Target, a BrxA/BrxB family bacilliredoxin from Bacteroidota: MRKIDKTLIFAAVYITIENKLTTNHFLNMYPEELVAIIEAELTDSGFIPFKNAKQVTEHFANHTGTTLLVVNSMCGCAGPDARMGVVEALATNPYTPDHLVTIFPGIDEEAMEQVQNYIKPYPLSSPSIALIKDGAVVYFMERHQIKGRPSEEIAEEIADALIEHC

Starting binder, an 88-residue minibinder: HASLGEIKRLLERAKRARDRAKDELVEDAFSDAVMTFEDMVKNGGKAANPMGLLIAAAAISMLLKKGDKASPEDKELADELLRVLEGQ

Folding the sequences together gives this model.
Amino acid sequence: MRKIDKTLIFAAVYITIENKLTTNHFLNMYPEELVAIIEAELTDSGFIPFKNAKQVTEHFANHTGTTLLVVNSMCGCAGPDARMGVVEALATNPYTPDHLVTIFPGIDEEAMEQVQNYIKPYPLSSPSIALIKDGAVVYFMERHQIKGRPSEEIAEEIADALIEHC
Amino acid sequence: HASLGEIKRLLERAKRARDRAKDELVEDAFSDAVMTFEDMVKNGGKAANPMGLLIAAAAISMLLKKGDKASPEDKELADELLRVLEGQ
């Protein structure tokens, strides 16, 4: 786990967005800098972001074994606990998935649409966490199972799934 | 410069909008606004969590720009919330 001073990161993000806000940058869908920082919480832990439908299709066509998929979220209500829970589970658990991948709904729309084909019968909810083994979902945590839960509880459930299937 | 009273009134309106939302993106935007406005109320009208402020501003901006599922009433509230967030 990379140790980054969260106060310094928050200050840098705040200054960057404040500067853009003085020029009506609030009209953008998501501030690019904020999205990059949120996505980096997962990519710094080894997650590969799916950016288009082809990457999704090629991943599942070319790889067997276990894939941990994190559907990211900018929402402060559930996003931080989902990401922290996943990172904690991976950091403290010796049984790891073969592949770590993530998508960001609202940003990676082509990838998001294609991923739906690989997580049936579960809905694509934001955030959500899927463990896929040999093309079949073996564990899924939906948005409503994440919202309102401390990251430590989320981490324990994910670790249990990793122990069982990896 | 929004008064603490205005912030409290907007907070209660945002809670109602969150609770009645049928669309996940609309619910999330108002949930983020509620979290940040609660922070402001606790701190005398000033946000003390800069990440929460940025998330709320971005989510409300997205609702205004691409929120086809948001009612005109929700968009009017979102406009008021955004002005307060921008003033922080």
């Amino acid at each position: 786990m990379r140790k980054i001073d969260k106060t310094l990161i928050f200050a840098a993000v705040y200054i960057t967005i404040e500067n853009k806000l003085t020029t009506n940058h609030f009209l953008n869908m998501y501030p690019e800098e904020l999205v990059a920082i949120i996505e980096a919480e997962l990519t710094d832990s080894g997650f590969i972001p799916f950016k288009n439908a082809k990457q999704v299709t090629e991943h599942f066509a070319n790889h067997t074994g276990t894939t941990l998929l994190v559907v990211n979220s900018m929402c402060g209500c559930a996003g931080p606990d989902a990401r922290m829970g996943v990172v904690e589970a991976l950091a403290t658990n010796p049984y790891t998935p073969d592949h770590l991948v993530t998508i960001f709904p609202g940003i990676d729309e082509e990838a998001m649409e294609q991923v739906q084909n690989y997580i049936k019968p579960y809905p694509l909810s934001s955030p959500s966490i899927a463990l896929i083994k040999d093309g079949a979902v073996v564990y899924f945590m939906e948005r409503h199972q994440i919202k309102g839960r401390p990251s430590e509880e989320i981490a324990e459930e994910i670790a249990d799934a990793l122990i069982e299937h990896c | 410069h929004a008064s603490l009273g205005e912030i409290k009134r907007l907070l209660e309106r945002a809670k109602r909008a969150r609770d009645r939302a049928k669309d996940e993106l609309v619910e999330d935007a108002f949930s983020d606004a509620v979290m940040t406005f609660e922070d402001m109320v606790k701190n005398g009208g000033k946000a003390a969590n800069p990440m929460g402020l940025l998330i709320a501003a971005a989510a409300i901006s997205m609702l205004l720009k691409k929120g086809d599922k948001a009612s005109p009433e929700d968009k009017e509230l979102a406009d008021e919330l955004l002005r307060v967030l921008e003033g922080q």

The site has a polar side and a greasy side. From helix 2 of the binder, E24, E27 and D28 form salt bridges with the target's R143, while D32 and M35 lie along the target's C75, G76 and C77 loop. Helix 3 of the binder meets hydrophobic target residues, including I17, F26 and L34. All structures and changes in binding here come from computation, not measurement. Every mutation is in the binder and is made on the running best, initially the starting design.

Q: What does E24R do to the interaction with the target?

A: It is predicted to loosen it. E24, on helix 2, forms a salt bridge with the target's R143, and the mutant cannot be placed on the target with confidence. Arginine probably turns that attraction into repulsion. The starting design remains the running best.

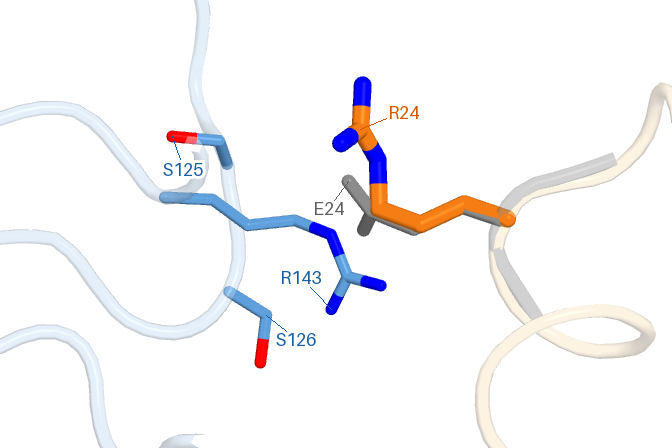
E24R laid onto the earlier pose near target S125, S126 and R143, with the old side chain gray, the new one orange and target residues blue. The close-ups each come from a single predicted structure, whose polar contacts are dashed; the discussion ignores those that don't recur across predictions.

Q: What happens to binding if we go with L53Y?

A: Predicted binding is roughly unchanged. L53, on helix 3, has no lasting contact with the target, whereas tyrosine reaches the target's I17. An added contact need not bring an advantage, and the mutation is not kept.

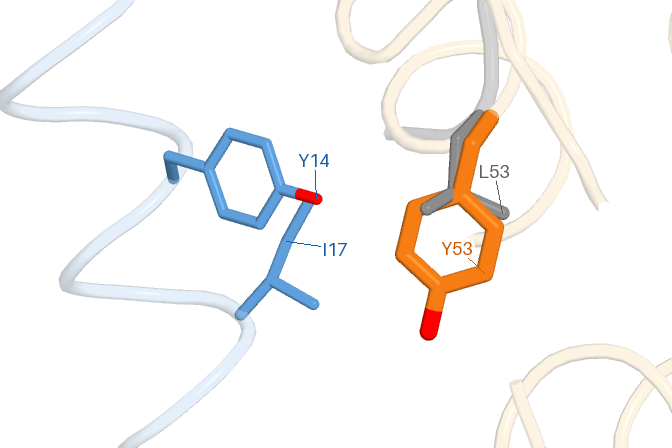
L53Y with target Y14 and I17.

Q: Does the S61L/L82W mutant retain, exceed or fall short of the binding of the running best?

A: It falls short in the prediction, with no reliable placement on the target. Neither S61 on helix 3 nor L82 on helix 4 touches the target steadily beforehand. Larger side chains might disturb the binder's own packing, but we cannot tell which is responsible. Both are dropped.

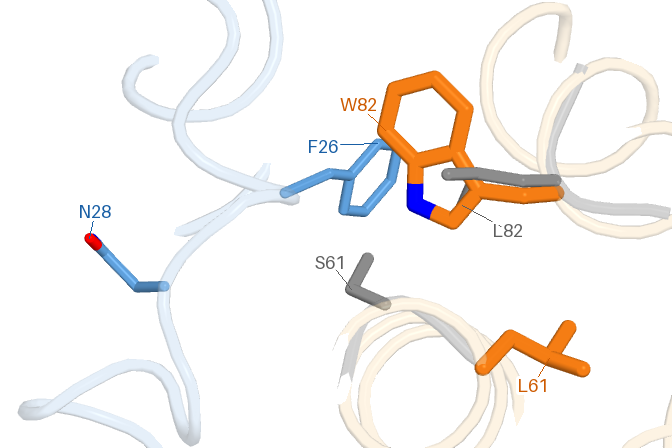
S61L/L82W laid onto the earlier pose, near target F26 and N28.

Q: How does A59L affect the interaction?

A: It is predicted to tighten it greatly. Alanine at this helix 3 position makes no steady target contact, but leucine reaches the target's M74. The binder also resettles, bringing its I55 against target M74 and its E24 against target S125. Leucine probably fills space beside the flexible, nonpolar methionine side chain. This mutant becomes the running best.

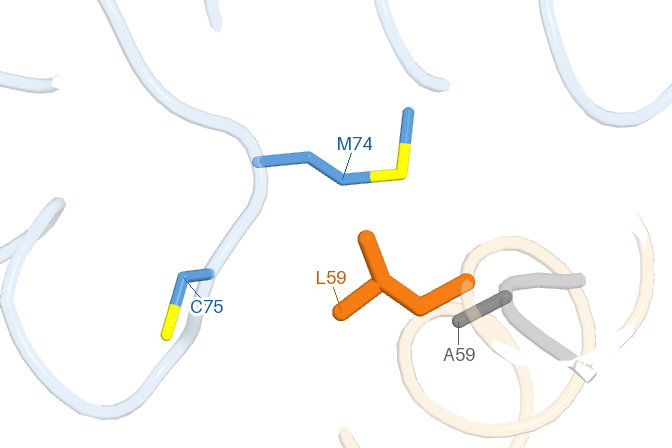
A59L with target M74 and C75.

Q: Where does G87W leave binding?

A: Much weaker, by prediction. G87, near the end of helix 4, has no regular target contact, and with tryptophan the complex becomes uncertain. The large ring may be hard to accommodate, though the contacts offer no explanation. Glycine stays.

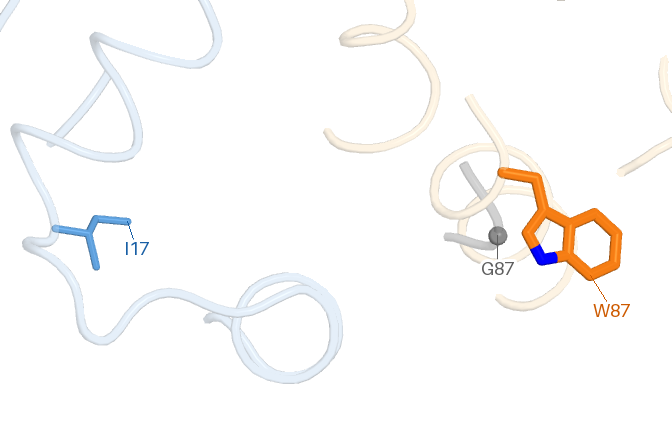
G87W with target I17.

Q: Does D32N/D79S match, beat or trail the running best?

A: It about matches it in computed binding. On helix 2, N32 keeps the aspartate's contact with target C75 and its hydrogen bond to the target's G76 backbone, as an amide can. Position 79, on helix 4, stays clear of the target. The binder shifts, so that its P50 and L54 meet target I17 and its E86 meets target F26, without net benefit. Neither mutation is carried forward.

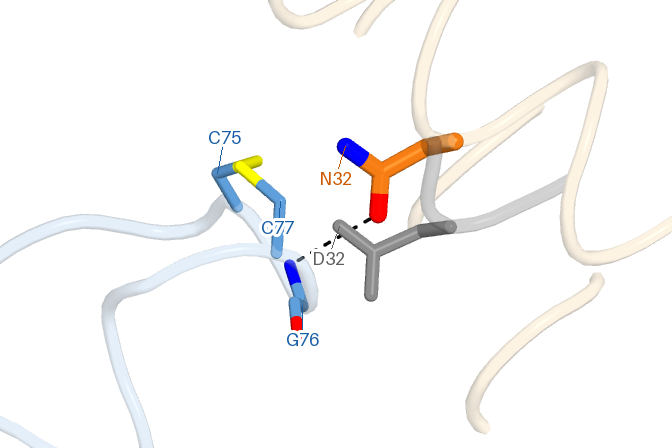
D32N with target C75, G76 and C77.

Q: What does L54T/A56R do to the interaction?

A: It is expected to loosen it severely, and no dependable binding arrangement emerges. Both positions lie on helix 3, where L54 rests against target V13 and F26 and A56 has no steady partner on the target. Threonine may cover that greasy patch poorly, or the long, charged arginine may interfere. The pair is discarded without separating these possibilities.

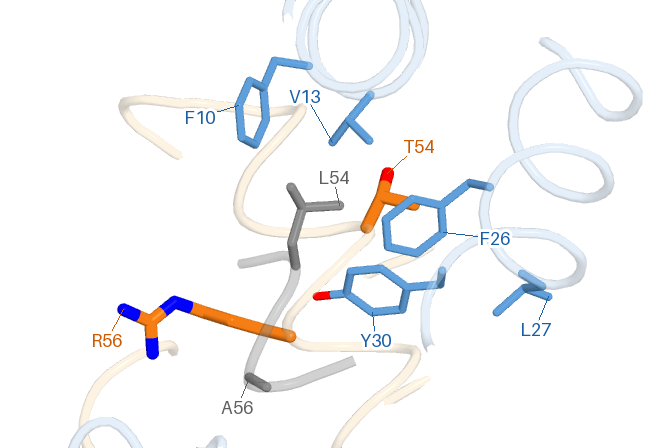
L54T/A56R laid onto the earlier pose, near target F10, V13, F26, L27 and Y30.

Q: What becomes of binding with L59V?

A: Predicted binding gets much weaker. L59 leans on the target's M74, while the valine mutant has no trustworthy placement. Valine is hydrophobic too, but shorter and branched close to the backbone. Since alanine also fares poorly beside leucine, reach seems to matter here. L59 stays.

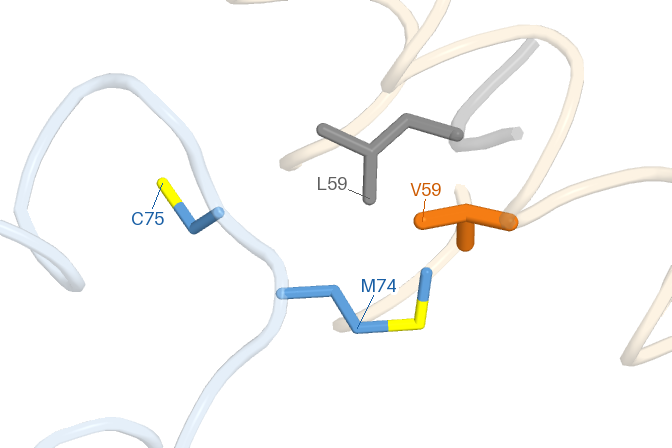
L59V with target M74 and C75.

Q: Does E24Y/I55V retain, exceed or fall short of the running best's binding?

A: It is predicted to exceed it. E24 touches target S125 and R143 and hydrogen-bonds to the target's S126 backbone. Tyrosine instead nestles among target P105, E109, M112, L124 and S126, with a hydrogen bond to E109. A ring with a polar tip suits such a mixed pocket. On helix 3, V55 keeps the isoleucine's contact with target M74 but gives up target L34.

The binder moves as well. Its L25 gains target P105 and G106, its M51 leaves target L34 and I37, and its E27 loses a salt bridge to target K147, which now has the binder's like-charged R18 nearby. This comparison cannot divide the credit between the mutations. Both join L59 in the new running best.

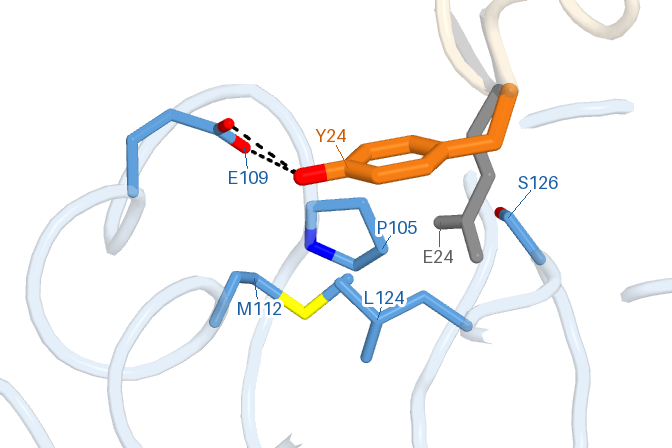
E24Y, with the old binder laid onto the new pose, among target P105, E109, M112, L124 and S126.

Q: How does D32N by itself change the interaction?

A: It loosens it sharply in the prediction. N32 still touches target C75 and bonds to the target's G76 backbone, although the binder's S31 loses target C77. The same mutation is tolerated alongside D79S in the earlier design, so any need for the charge appears to depend on context. The contacts hardly explain so large a drop. D32 stays.

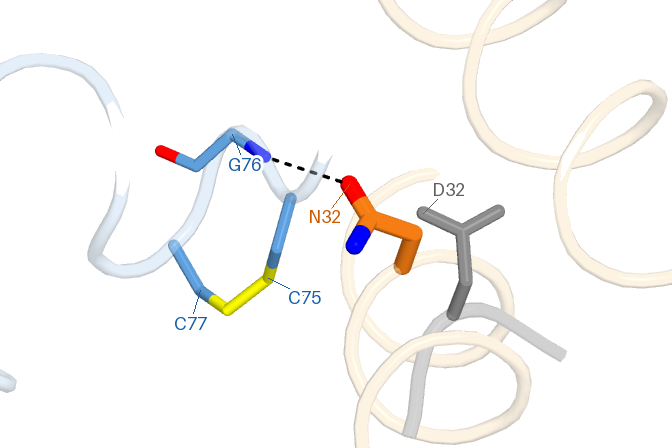
D32N with target C75, G76 and C77.

Q: What happens to binding if we choose E86M?

A: Little, as modelled; it is about the same. On helix 4, E86 touches target L27, while methionine touches target I17 instead, and the binder's M51 picks up target F10. This looks like an even trade at the edge of the interface, and it is not adopted.

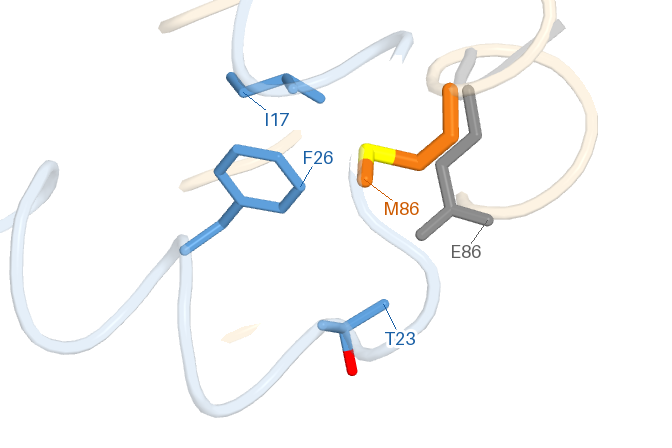
E86M, with the old binder laid onto the new pose, near target I17, T23 and F26.

Q: Does G87A hold, raise or lower binding relative to the running best?

A: It holds it, according to the prediction. Neither residue engages the target, and the binder's E86 loses target L27 at no evident cost. Position 87 seems to accept a methyl group, in contrast to the tryptophan tried earlier. The running best is unchanged.

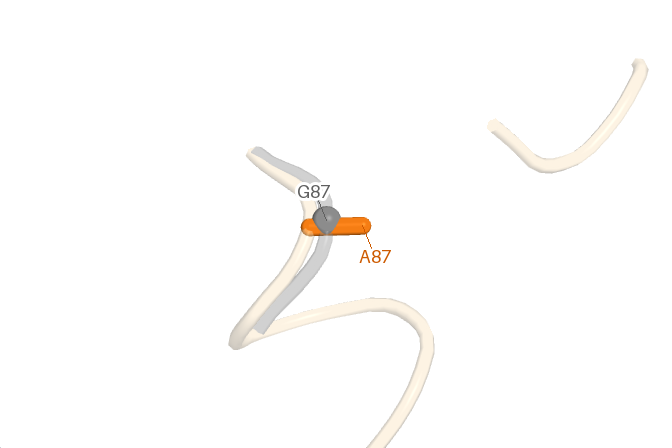
G87A, with the old binder laid onto the new pose and no target residue close enough to draw.

Q: What does D28W/L54Y do to the interaction?

A: It is predicted to loosen it drastically, leaving the binder's position in doubt. D28, on helix 2, hydrogen-bonds to target S73 and S126, touches target C75 and forms a salt bridge with target R143. Tryptophan cannot reproduce that network. L54 sits against target F26 and L34, where tyrosine may be too bulky. Either mutation could be responsible, and neither is kept.

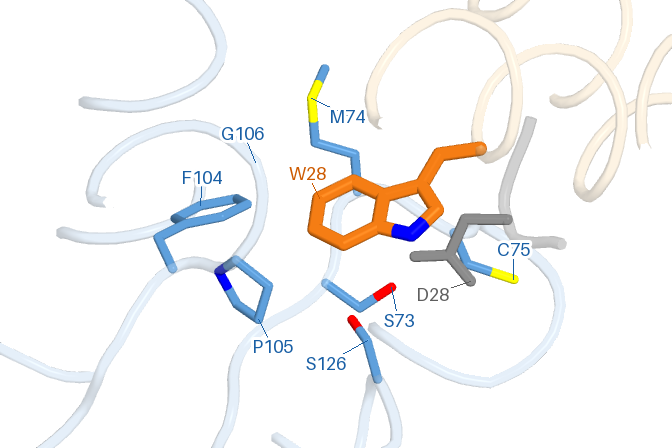
D28W with target S73, M74, C75, F104, P105, G106 and S126.

Q: How does binding respond to L25F?

A: Computed binding gets much weaker. Phenylalanine at this helix 2 position meets target P105 and G106, just as leucine does. However, the binder's Y24 no longer lies against target E109, and its S31 loses target C77. The larger, rigid ring may nudge the helix out of its fit. L25 stays.

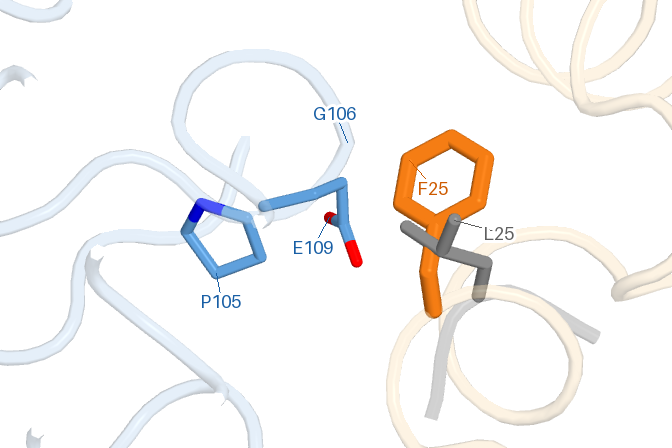
L25F with target P105, G106 and E109.

Q: Does the V55I mutant retain, exceed or fall short of the running best's binding?

A: It falls far short in the prediction. Both side chains touch the target's M74, so the contacts do not reveal why; perhaps the extra carbon crowds this arrangement. Because this reverses just one part of E24Y/I55V, it shows that valine matters when Y24 is present. V55 is kept.

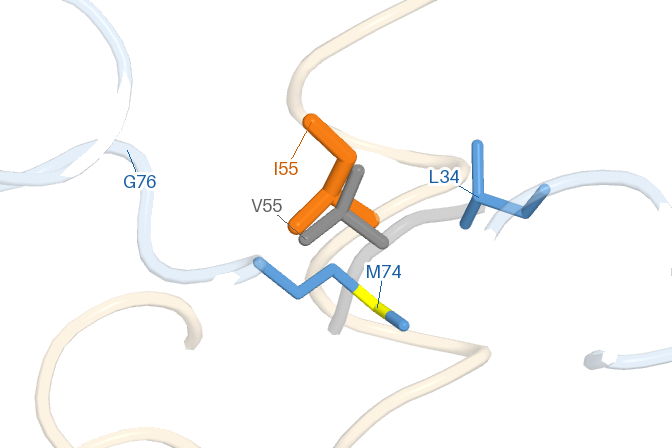
V55I with target L34, M74 and G76.

Q: What effect does D32N/M51L have on the interaction?

A: It is expected to loosen it. N32 again preserves the contacts with target C75 and G76. On helix 3, M51 touches target I17, but leucine has no steady partner. Since D32N alone already hurts this design, the decline cannot be pinned on that lost contact. Both mutations are set aside.

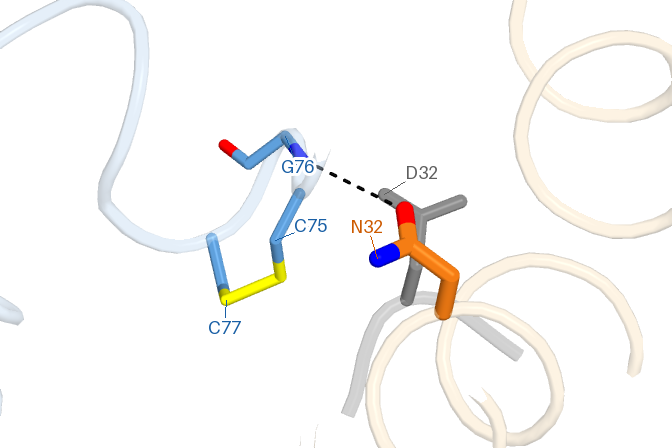
D32N with target C75, G76 and C77.

Q: What happens to binding with Q88R?

A: It is predicted to get much weaker. Neither residue at the binder's C-terminal tip contacts the target steadily, yet the binder's S31 loses target C77 and its E86 loses target L27. The added charge might act indirectly, but the size of the effect is unexplained. Q88 stays.

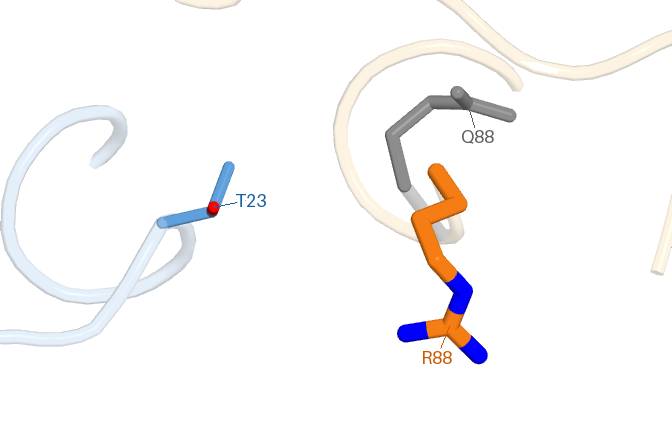
Q88R with target T23.

Q: Does Y24H/L54E match, beat or trail the running best?

A: It trails far behind in predicted binding. Histidine keeps target P105, M112 and L124 but loses target S126 and E109, including the hydrogen bond. E54 touches target I17 instead of F26 and L34, putting a charge on a greasy surface. The binder's L25 also leaves target P105 and G106, its E27 fits less closely against target R143, and its D23 approaches the like-charged target E109. Both mutations plausibly contribute, though neither is isolated, and the pair is rejected.

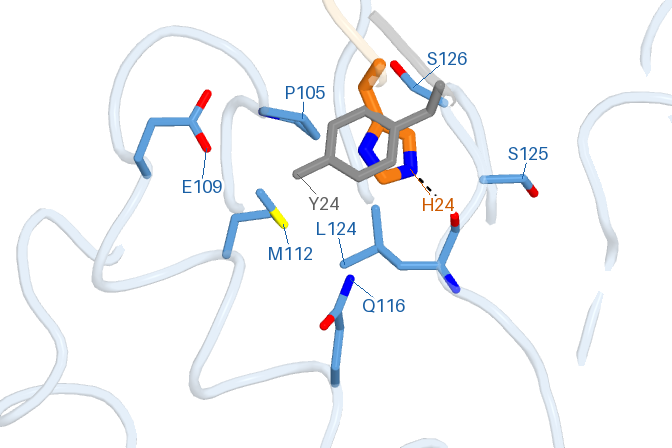
Y24H with target P105, E109, M112, Q116, L124, S125 and S126.

The best design overall is E24Y/I55V/A59L, with a confidently modelled interface and far better predicted binding than the start.

Its sequence: HASLGEIKRLLERAKRARDRAKDYLVEDAFSDAVMTFEDMVKNGGKAANPMGLLVAAALISMLLKKGDKASPEDKELADELLRVLEGQ

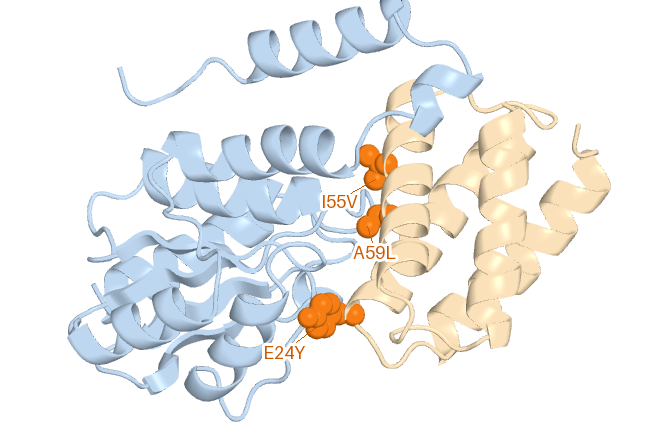
The final complex, with the target pale blue, the binder pale orange and the side chains that differ from the start as orange spheres.

For this target, the predictions favor a closely fitted hydrophobic pair against its M74: leucine at binder position 59 for reach, and the smaller valine at 55. Together with V55, they favor tyrosine at 24, which fills the pocket around target P105, M112 and L124 and bonds to target E109. Leucine at 25 suits target P105 and G106, and leucine at 54 covers target F26 and L34, although 54 is only ever changed alongside another position.

On the polar side, the favored design keeps its acidic E27 and D28 facing target R143, and D32 at the target's C75 and G76, where asparagine is unreliable. The predictions argue against arginine at 24, extra bulk at 25 or 55, and a shorter side chain at 59. They also disfavor tryptophan at 87 and arginine at 88, even though the original residues there make no steady contact with the target.